A tryptophan in a loop of coenzyme F420 hydrogenase subunit delta (FrhD), from Methanocaldococcus jannaschii, marks the site where both chains of this antibody Fv meet their target. All structures and changes in binding described here are computed, and none has been checked by measurement.

Target sequence: MNETMKAEIESQDDELFDLTPSYLKKEIMVLACGNILFADDGFSVHVIEKLNKILTDKEKQKIALVDAGAGAPQQVLTLIDENSKTKKIIVVDVIDWGIKPGEIKIIEKDELPNPKYHRLDSHDWPLAPLLREVAEKYNIEVKVVGCQAKYISEPDVYIGLSEEVEKAVDKAVEIILRELRGD

Starting antibody: VH: QVQLVQSGAEVKKPGASVKVSCKASGYTFTYYYMHWVRQAPGQGLEWMGDINPRSGSTNYDEKFQGRVTMTRDTSISTAYMELSRLRSDDTAVYYCARGYYRLWSGYMDVWGQGTTVTVSS VL: DIQMTQSPSFLSASVGDRVTITCRASQGISSYLAWYQQKPEKAPKRLIYAASSLQSGVPSRFSGSGSGTEFTLTISSLQPEDFATYYCQQWNDYPYTFGQGTKLEIK

Here is the predicted structure of the unmutated complex.
């Protein structure tokens, strides 16, 4: 192996071993939870789709729009470490808070459950206490933007939001844009 | 229509085991936590533990650790609670209850009808 | 473990009365508290969760308030069907725990 080939291999080592997901290289994460296939459970996907059309390319350099689906949001959070660039996480989801369908509840970091129990090897904690723990460990700002669902069609496939939840998409986008732009 | 239907009443002797079933319908079984709560005659509600049906991971109240086993069979949307080394003070109605969808697990929106377990000599 | 203490344990009141049931947590639980109604020989029914959020289908005469360690359930105008035992439950941290219950009798 000549010196030129050795130098090329060594210069690529950082790229070959950098397994950090691209969303952890940005300062702000908007984390969408839910499944677009199940009626109102698709709320967050519609929110990030609108944000994607509204945010400038410059803003997208510091803001990650992450569609975690119903099954992966815990994995997204567990990959955060001390080397991640994340400074703020906005979680977007539907909630079952018993309030009027389409109403938005904002939940701040100090309102999230603060668990005393940490089960070793428990990887399927509910998302809220996991979010609190990760945010406190790495000093990350957190906001949950929750919309009261009217109808979740699971197990039946139905793409589309109820009228009340669809109206809430624009309100959620407005709230998130203010948060992203420092208003 | 979300429903939880539990197995029938049981009469057991001290030292035996009981296994109560809870069949879920009207929703995707693996998307919601399943809790078990008991109520002794004339007494209040007592949380025993829960299970995540997707992973099978469990959380038990320390009071029942070592005597309780919670399991599920996702192919038939059924959760199970087994309590061993039964004592007379285990006489109670045992409820299964469904927890919230993804963000939180700890409050219960749908309850089974209850299963009476009587432990007597 | 977080202990939940209800007051009173027993309450007798007339139709039309305003009744208040209190629940105290041994440590802060933010708003992670639910209220349940249980009628004789029936499973509990959720009335309120997150301290103040009224469950859909529950009459508006029921309301909840509080945060941290002190919580109340209020029935603004008691009806005959409100005869039941009421439980608070914290869902802030494992193990989840219930208050001892408040039995409400209608005079």
């Amino acid at each position: 192996m000549n010196e030129t080939m050795k130098a090329e291999i060594e210069s690529q080592d950082d790229e070959l071993f950098d397994l950090t997901p691209s969303y952890l290289k940005k300062e702000i994460m908007v984390l969408a939870c839910g499944n677009i296939l199940f009626a109102d459970d698709g709320f967050s996907v519609h929110v990030i789709e609108k944000l994607n059309k509204i945010l400038t390319d410059k803003e997208k350099q510091k803001i990650a729009l992450v569609d975690a689906g119903a099954g992966a949001p815990q994995q997204v959070l567990t990959l955060i470490d001390e080397n991640s660039k994340t400074k703020k996480i906005i979680v977007v989801d539907v909630i079952d808070w018993g309030i009027k369908p389409g109403e938005i509840k904002i939940i701040e970091k100090d309102e999230l459950p603060n668990p005393k129990y940490h089960r070793l090897d428990s990887h399927d904690w509910p998302l809220a206490p996991l979010l609190r723990e990760v945010a406190e460990k790495y000093n990350i700002e957190v906001k949950v933007v929750g919309c009261q669902a009217k109808y979740i069609s699971e197990p039946d496939v139905y793409i589309g939001l109820s009228e009340e939840v669809e109206k809430a998409v624009d309100k959620a986008v407005e709230i998130i844009l203010r948060e992203l732009r420092g208003d | 229509q979300v429903q939880l239907v539990q197995s029938g009443a049981e009469v057991k002797k001290p030292g035996a085991s009981v296994k109560v079933s809870c069949k879920a319908s009207g929703y995707t079984f693996t998307y919601y936590y399943m809790h078990w709560v008991r109520q002794a005659p004339g007494q209040g509600l007592e949380w025993m533990g829960d299970i995540n049906p997707r992973s099978g991971s469990t959380n038990y109240d320390e009071k029942f650790q070592g005597r309780v086993t919670m399991t599920r069979d996702t192919s038939i949307s059924t959760a199970y609670m087994e309590l061993s080394r039964l004592r007379s003070d285990d006489t109670a109605v045992y409820y299964c209850a469904r927890g919230y969808y993804r963000l939180w697990s700890g409050y219960m929106d749908v309850w089974g009808q209850g299963t009476t377990v009587t432990v007597s000599s | 473990d977080i202990q939940m203490t209800q007051s009173p344990s027993f309450l007798s009141a007339s139709v039309g009365d305003r009744v208040t049931i209190t629940c105290r947590a041994s440590q802060g639980i933010s708003s992670y508290l639910a209220w349940y109604q249980q009628k004789p020989e029936k499973a509990p029914k959720r009335l309120i969760y997150a301290a103040s959020s009224l469950q859909s289908g529950v009459p508006s005469r029921f309301s909840g308030s509080g945060s941290g360690t002190e919580f109340t359930l209020t029935i603004s105008s008691l009806q005959p069907e409100d005869f039941a035992t009421y439980y608070c439950q914290q869902w802030n941290d494992y193990p989840y725990t219930f208050g001892q219950g408040t039995k409400l009798e209608i005079k």

H: and L: mark heavy- and light-chain residues, and target residues have no prefix. Numbering runs sequentially along each chain.

## H:R102Y and L:Y32I

What happens when H:R102Y replaces the CDR-H3 arginine salt-bridged to D41 and D93, and L:Y32I replaces the CDR-L1 tyrosine lying against E111, L112 and P113?

Predicted affinity falls sharply, and the starting design remains the current lead. The mutant cannot be placed reliably on the target. Lost charge pairing, lost aromatic packing or both may be responsible.

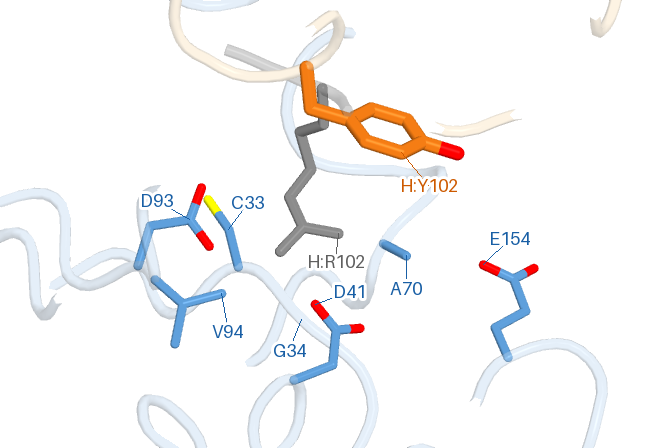
H:R102Y near D41 and D93, with the old side chain gray, the new one orange and target residues blue. In every panel, a dashed line is a polar contact in that particular model; the text counts only contacts that most of the models share.

## H:N52Y, H:S57G, H:Y101R and L:G28D

In CDR-H2, H:N52 grazes D124 and H:S57 rests against it. H:Y101 in CDR-H3 brushes A70, while L:G28 in CDR-L1 has no steady partner. What comes of changing all four?

The mutant ranks higher and becomes the current lead. H:Y52 hydrogen-bonds to the G71 backbone and H:R101 forms a salt bridge with D41, while H:G57 and L:D28 make little or no contact. The antibody also shifts, and no single substitution can take the credit.

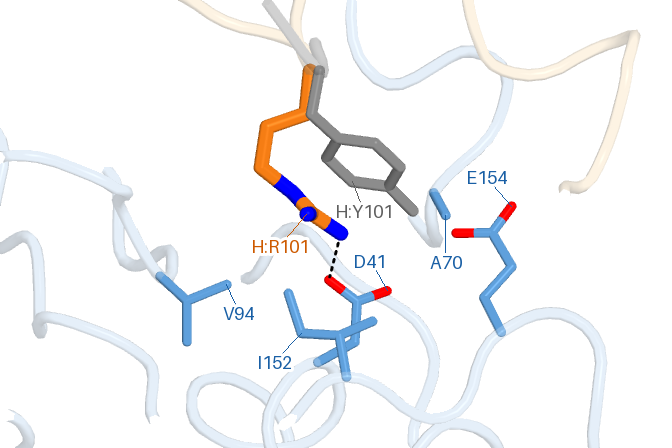
H:Y101R near D41, A70 and E154.

## L:W91V and L:P95A

Can CDR-L3 take smaller residues, given that L:W91 only skims P113 and L:P95 makes no lasting contact?

The pair is predicted to be severely damaging and is dropped. L:V91 still skims P113, and L:A95 grazes R119. These contacts explain little; the original residues may support the loop's shape.

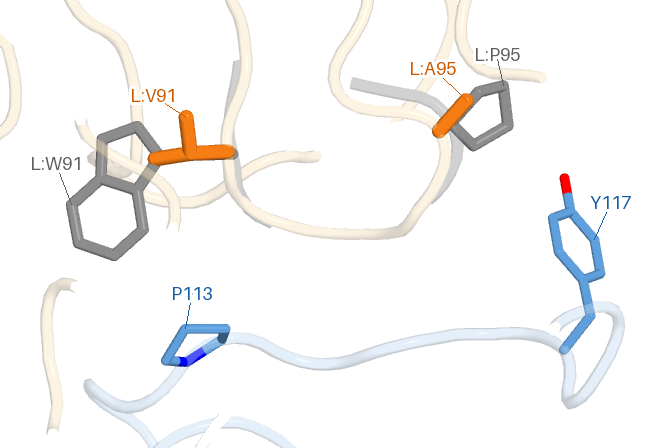
L:W91V and L:P95A near P113 and Y117.

## H:L103F and L:D28G

H:L103 in CDR-H3 nestles against L127, A128 and V144. How does phenylalanine fare there, with the unengaged L:D28 returned to glycine?

The mutant ranks lower and is set aside. H:F103 additionally reaches L112 and L131, but contacts with G71 and A72 are lost elsewhere. The larger ring may alter how the heavy chain sits, though it is not tested alone.

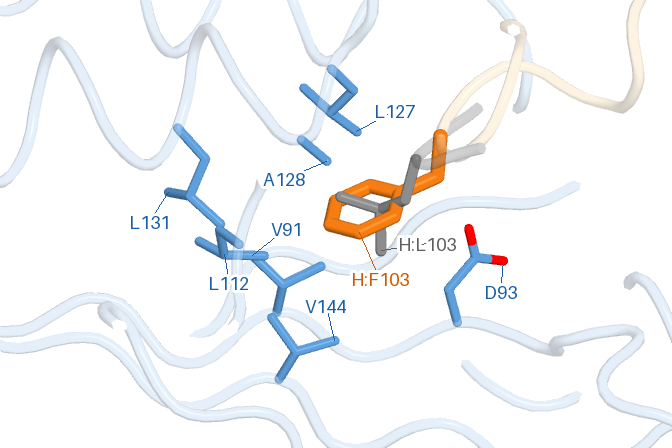
H:L103F among L112, L127, A128, L131 and V144.

## H:M108F

Does H:M108F matter, when this CDR-H3 methionine has no steady contact with the target?

It is predicted to be advantageous and joins the current lead. H:F108 has no steady contact either, but H:R102 gains packing against P73 and a backbone hydrogen bond with L127, while some bonds to D96 disappear. The effect is probably indirect, perhaps through support of the loop's base.

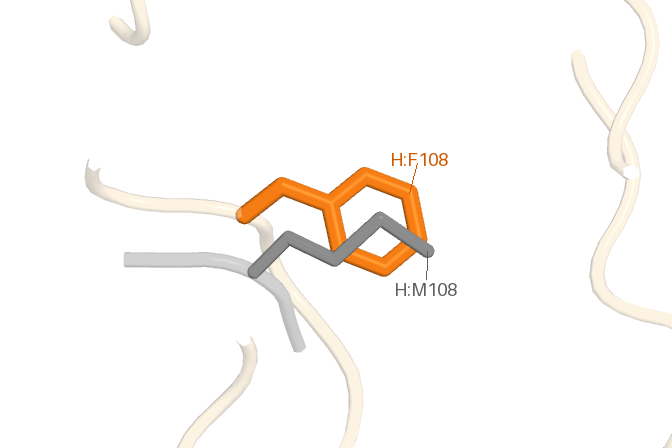
H:M108F, with no target residue close enough to show.

## H:Y33W, H:Y52N and H:R101Y

H:Y33 in CDR-H1 hydrogen-bonds to the D124 and W125 backbones, H:Y52 bonds to that of G71, and H:R101 pairs with D41 and E154. What if all three change?

The combination is predicted to be tolerated, without gain, so the current lead stays. H:W33 lies against D124, W125 and P126, H:N52 bonds to D124, and H:Y101 makes only glancing contacts. The new interactions may offset the lost ones.

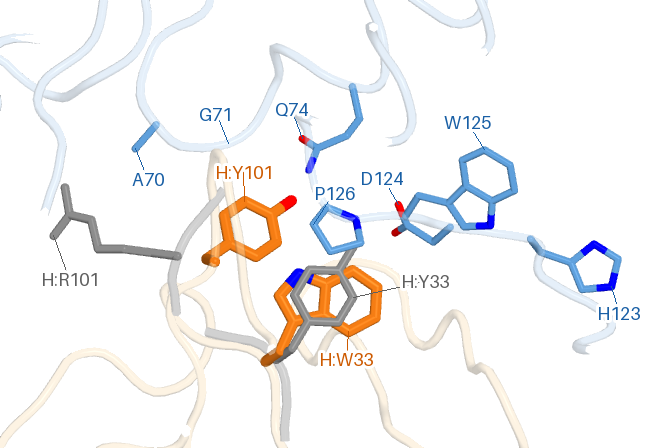
H:Y33W and H:R101Y near G71, Q74, D124, W125 and P126.

## H:R101Y

What does H:R101Y do alone, removing the salt bridges to D41 and E154?

Predicted affinity holds about level, and the current lead keeps its arginine. H:Y101 hydrogen-bonds to D41, which suggests that a neutral donor can serve about as well as a charge here.

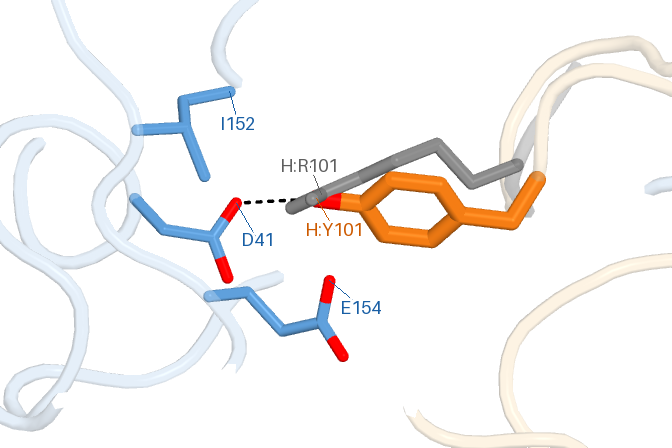
H:R101Y near D41, I152 and E154.

## H:T58K

H:T58 in CDR-H2 has no regular partner on the target. Does a long, positive lysine change anything?

The mutant ranks about the same and is not kept. H:K58 only brushes L120, D121 and D124, apparently without settling into a salt bridge with either aspartate.

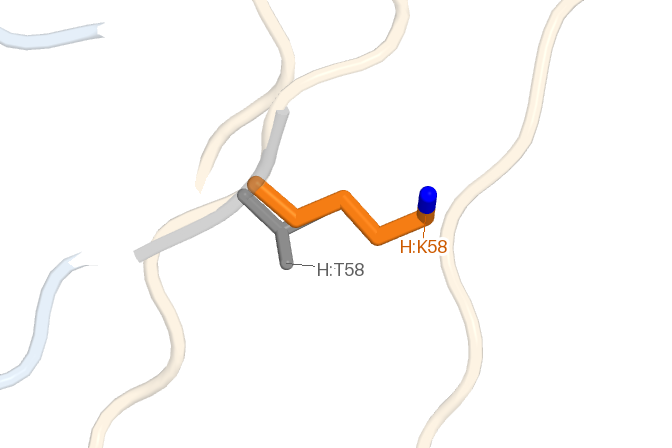
H:T58K, with no target residue near enough to draw.

## H:T28I and H:Y52N

H:T28 in CDR-H1 hydrogen-bonds to E154 through both side chain and backbone, and H:Y52 bonds to the G71 backbone. How do isoleucine and asparagine compare?

Predicted affinity rises slightly, and both are carried forward. H:I28 keeps the backbone bond and adds packing against F38, while H:N52 bonds to D124. Either the new nonpolar contact or the new polar partner could account for the gain.

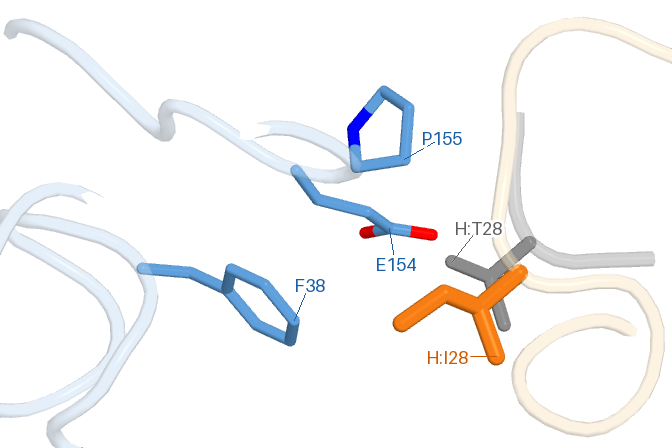
H:T28I beside F38, E154 and P155.

## H:Y33I and H:T58Y

H:Y33 now rests on P126 and bonds to Q74 and the D124 and W125 backbones, while H:T58 grazes S122. What follows from H:Y33I with H:T58Y?

The mutant ranks far lower and is discarded. H:I33 retains only the P126 contact, and H:Y58 scarcely reaches L120. Losing the tyrosine's broad contact is a plausible cause, although the two substitutions are not separated.

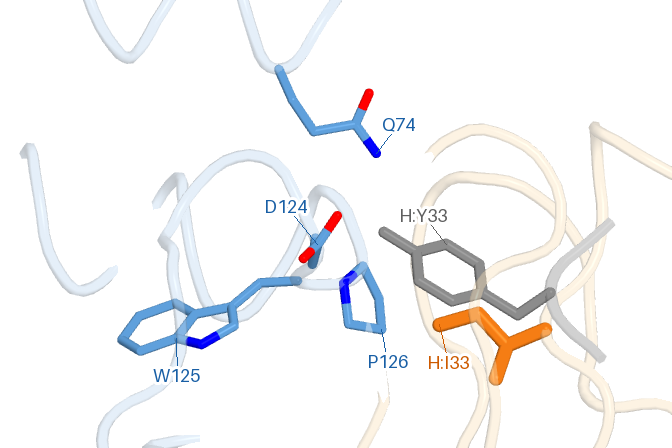
H:Y33I near Q74, D124, W125 and P126.

## L:D28G and L:D93T

L:D28 still lacks a partner, whereas L:D93 in CDR-L3 touches P115 and bonds to the K116 and Y117 backbones. What does removing both negative charges do?

Predicted affinity is essentially unchanged, so the current lead stands. L:G28 remains unengaged, and L:T93 bonds to the N114 backbone and leans on Y117. One way of holding this target loop seems to replace another.

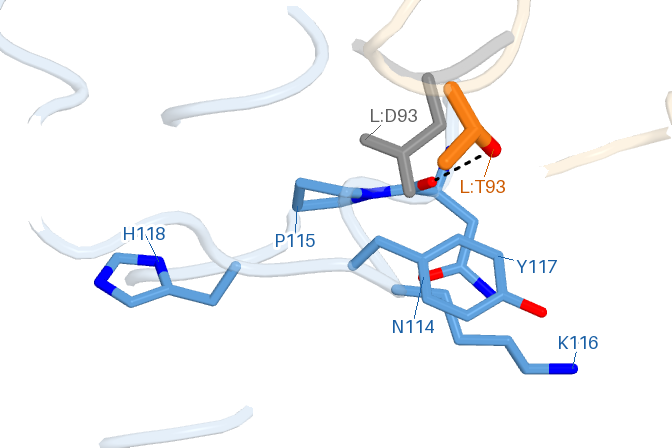
L:D93T beside N114, P115, K116 and Y117.

## H:R101Y and L:D93T

What if H:R101, salt-bridged to D41 and E154, becomes tyrosine while L:D93, bonded to the K116 and Y117 backbones, becomes threonine?

This mutant ranks slightly higher and becomes the current lead. H:Y101 presses against D41 and hydrogen-bonds to it, while L:T93 bonds to the N114 backbone and touches K116. Both substitutions appear in earlier mutants that rank level, so this small gain may depend on context.

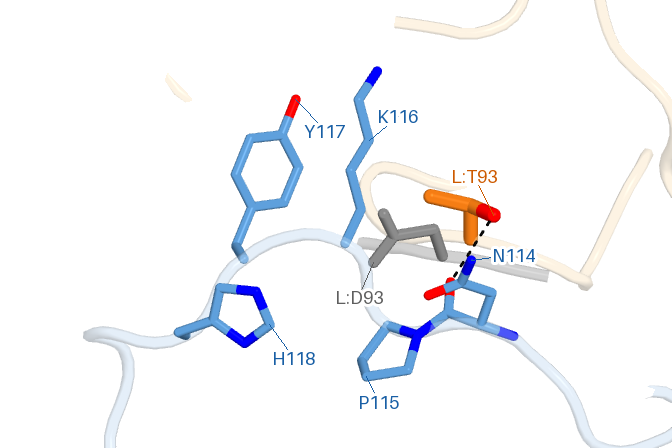
L:D93T alongside the target loop from N114 to H118.

## H:R54N, H:Y101L and L:Y32M

H:R54 in CDR-H2 holds G71 and A72, H:Y101 bonds to D41, and L:Y32 spans W97, E111, L112 and P113. How do asparagine, leucine and methionine fare in their places?

Predicted affinity falls steeply, and none is kept. H:N54 and H:L101 make only faint contacts, and L:M32 retains just W97. All three positions lose hydrogen bonds and packing, so the cost may be shared.

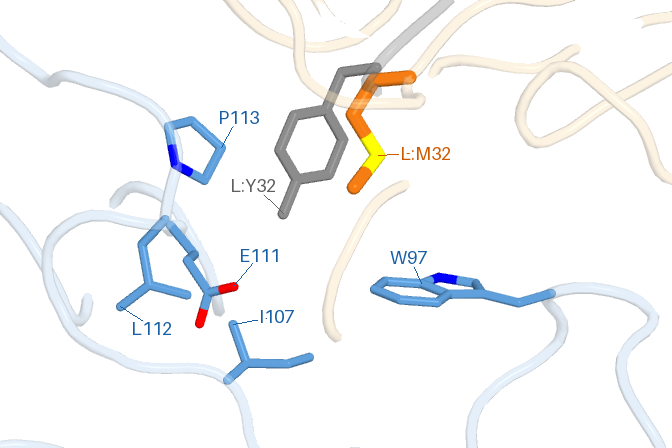
L:Y32M near W97, E111, L112 and P113.

## H:Y33N

H:Y33 lies along D124, W125 and P126, bonding to the backbone of the first two. What does a small, polar asparagine do there?

It is predicted to be damaging, and tyrosine stays. H:N33 hardly reaches D124. Since the tryptophan-bearing mutant holds level and the isoleucine-bearing one falls, this position seems to need a broad aromatic ring.

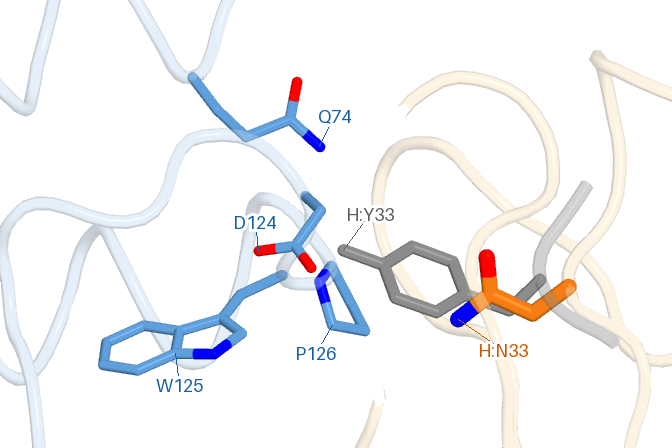
H:Y33N near Q74, D124, W125 and P126.

## What does this target want?

The best design carries H:T28I, H:S57G, H:M108F, L:G28D and L:D93T. It ranks far higher than the start, and its interface is modelled with confidence.

Its sequence: VH: QVQLVQSGAEVKKPGASVKVSCKASGYIFTYYYMHWVRQAPGQGLEWMGDINPRSGGTNYDEKFQGRVTMTRDTSISTAYMELSRLRSDDTAVYYCARGYYRLWSGYFDVWGQGTTVTVSS VL: DIQMTQSPSFLSASVGDRVTITCRASQDISSYLAWYQQKPEKAPKRLIYAASSLQSGVPSRFSGSGSGTEFTLTISSLQPEDFATYYCQQWNTYPYTFGQGTKLEIK

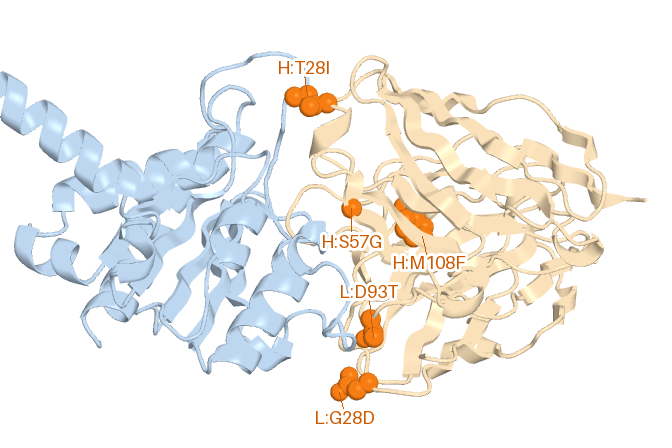
The final complex, with the target pale blue, the antibody pale orange and side chains that differ from the start as orange spheres.

The predictions favor a CDR-H3 that meets acidic D41 and D93 with H:R102, and neighboring nonpolar residues with H:L103 and H:W104. Position H:101 accepts tyrosine or arginine, both able to hydrogen-bond to D41, and phenylalanine is preferred to methionine at H:108 despite making no steady contact.

Around that loop, they favor an aromatic ring at H:33 against the stretch from D124 to P126. Combined substitutions also support keeping L:Y32 against W97 and P113, and H:R54 against G71. More weakly, they support isoleucine at H:28 and threonine at L:93.

The predictions argue against shrinking H:Y33 and, on evidence from combinations only, against replacing H:R102, enlarging H:L103, or trimming L:W91 and L:P95.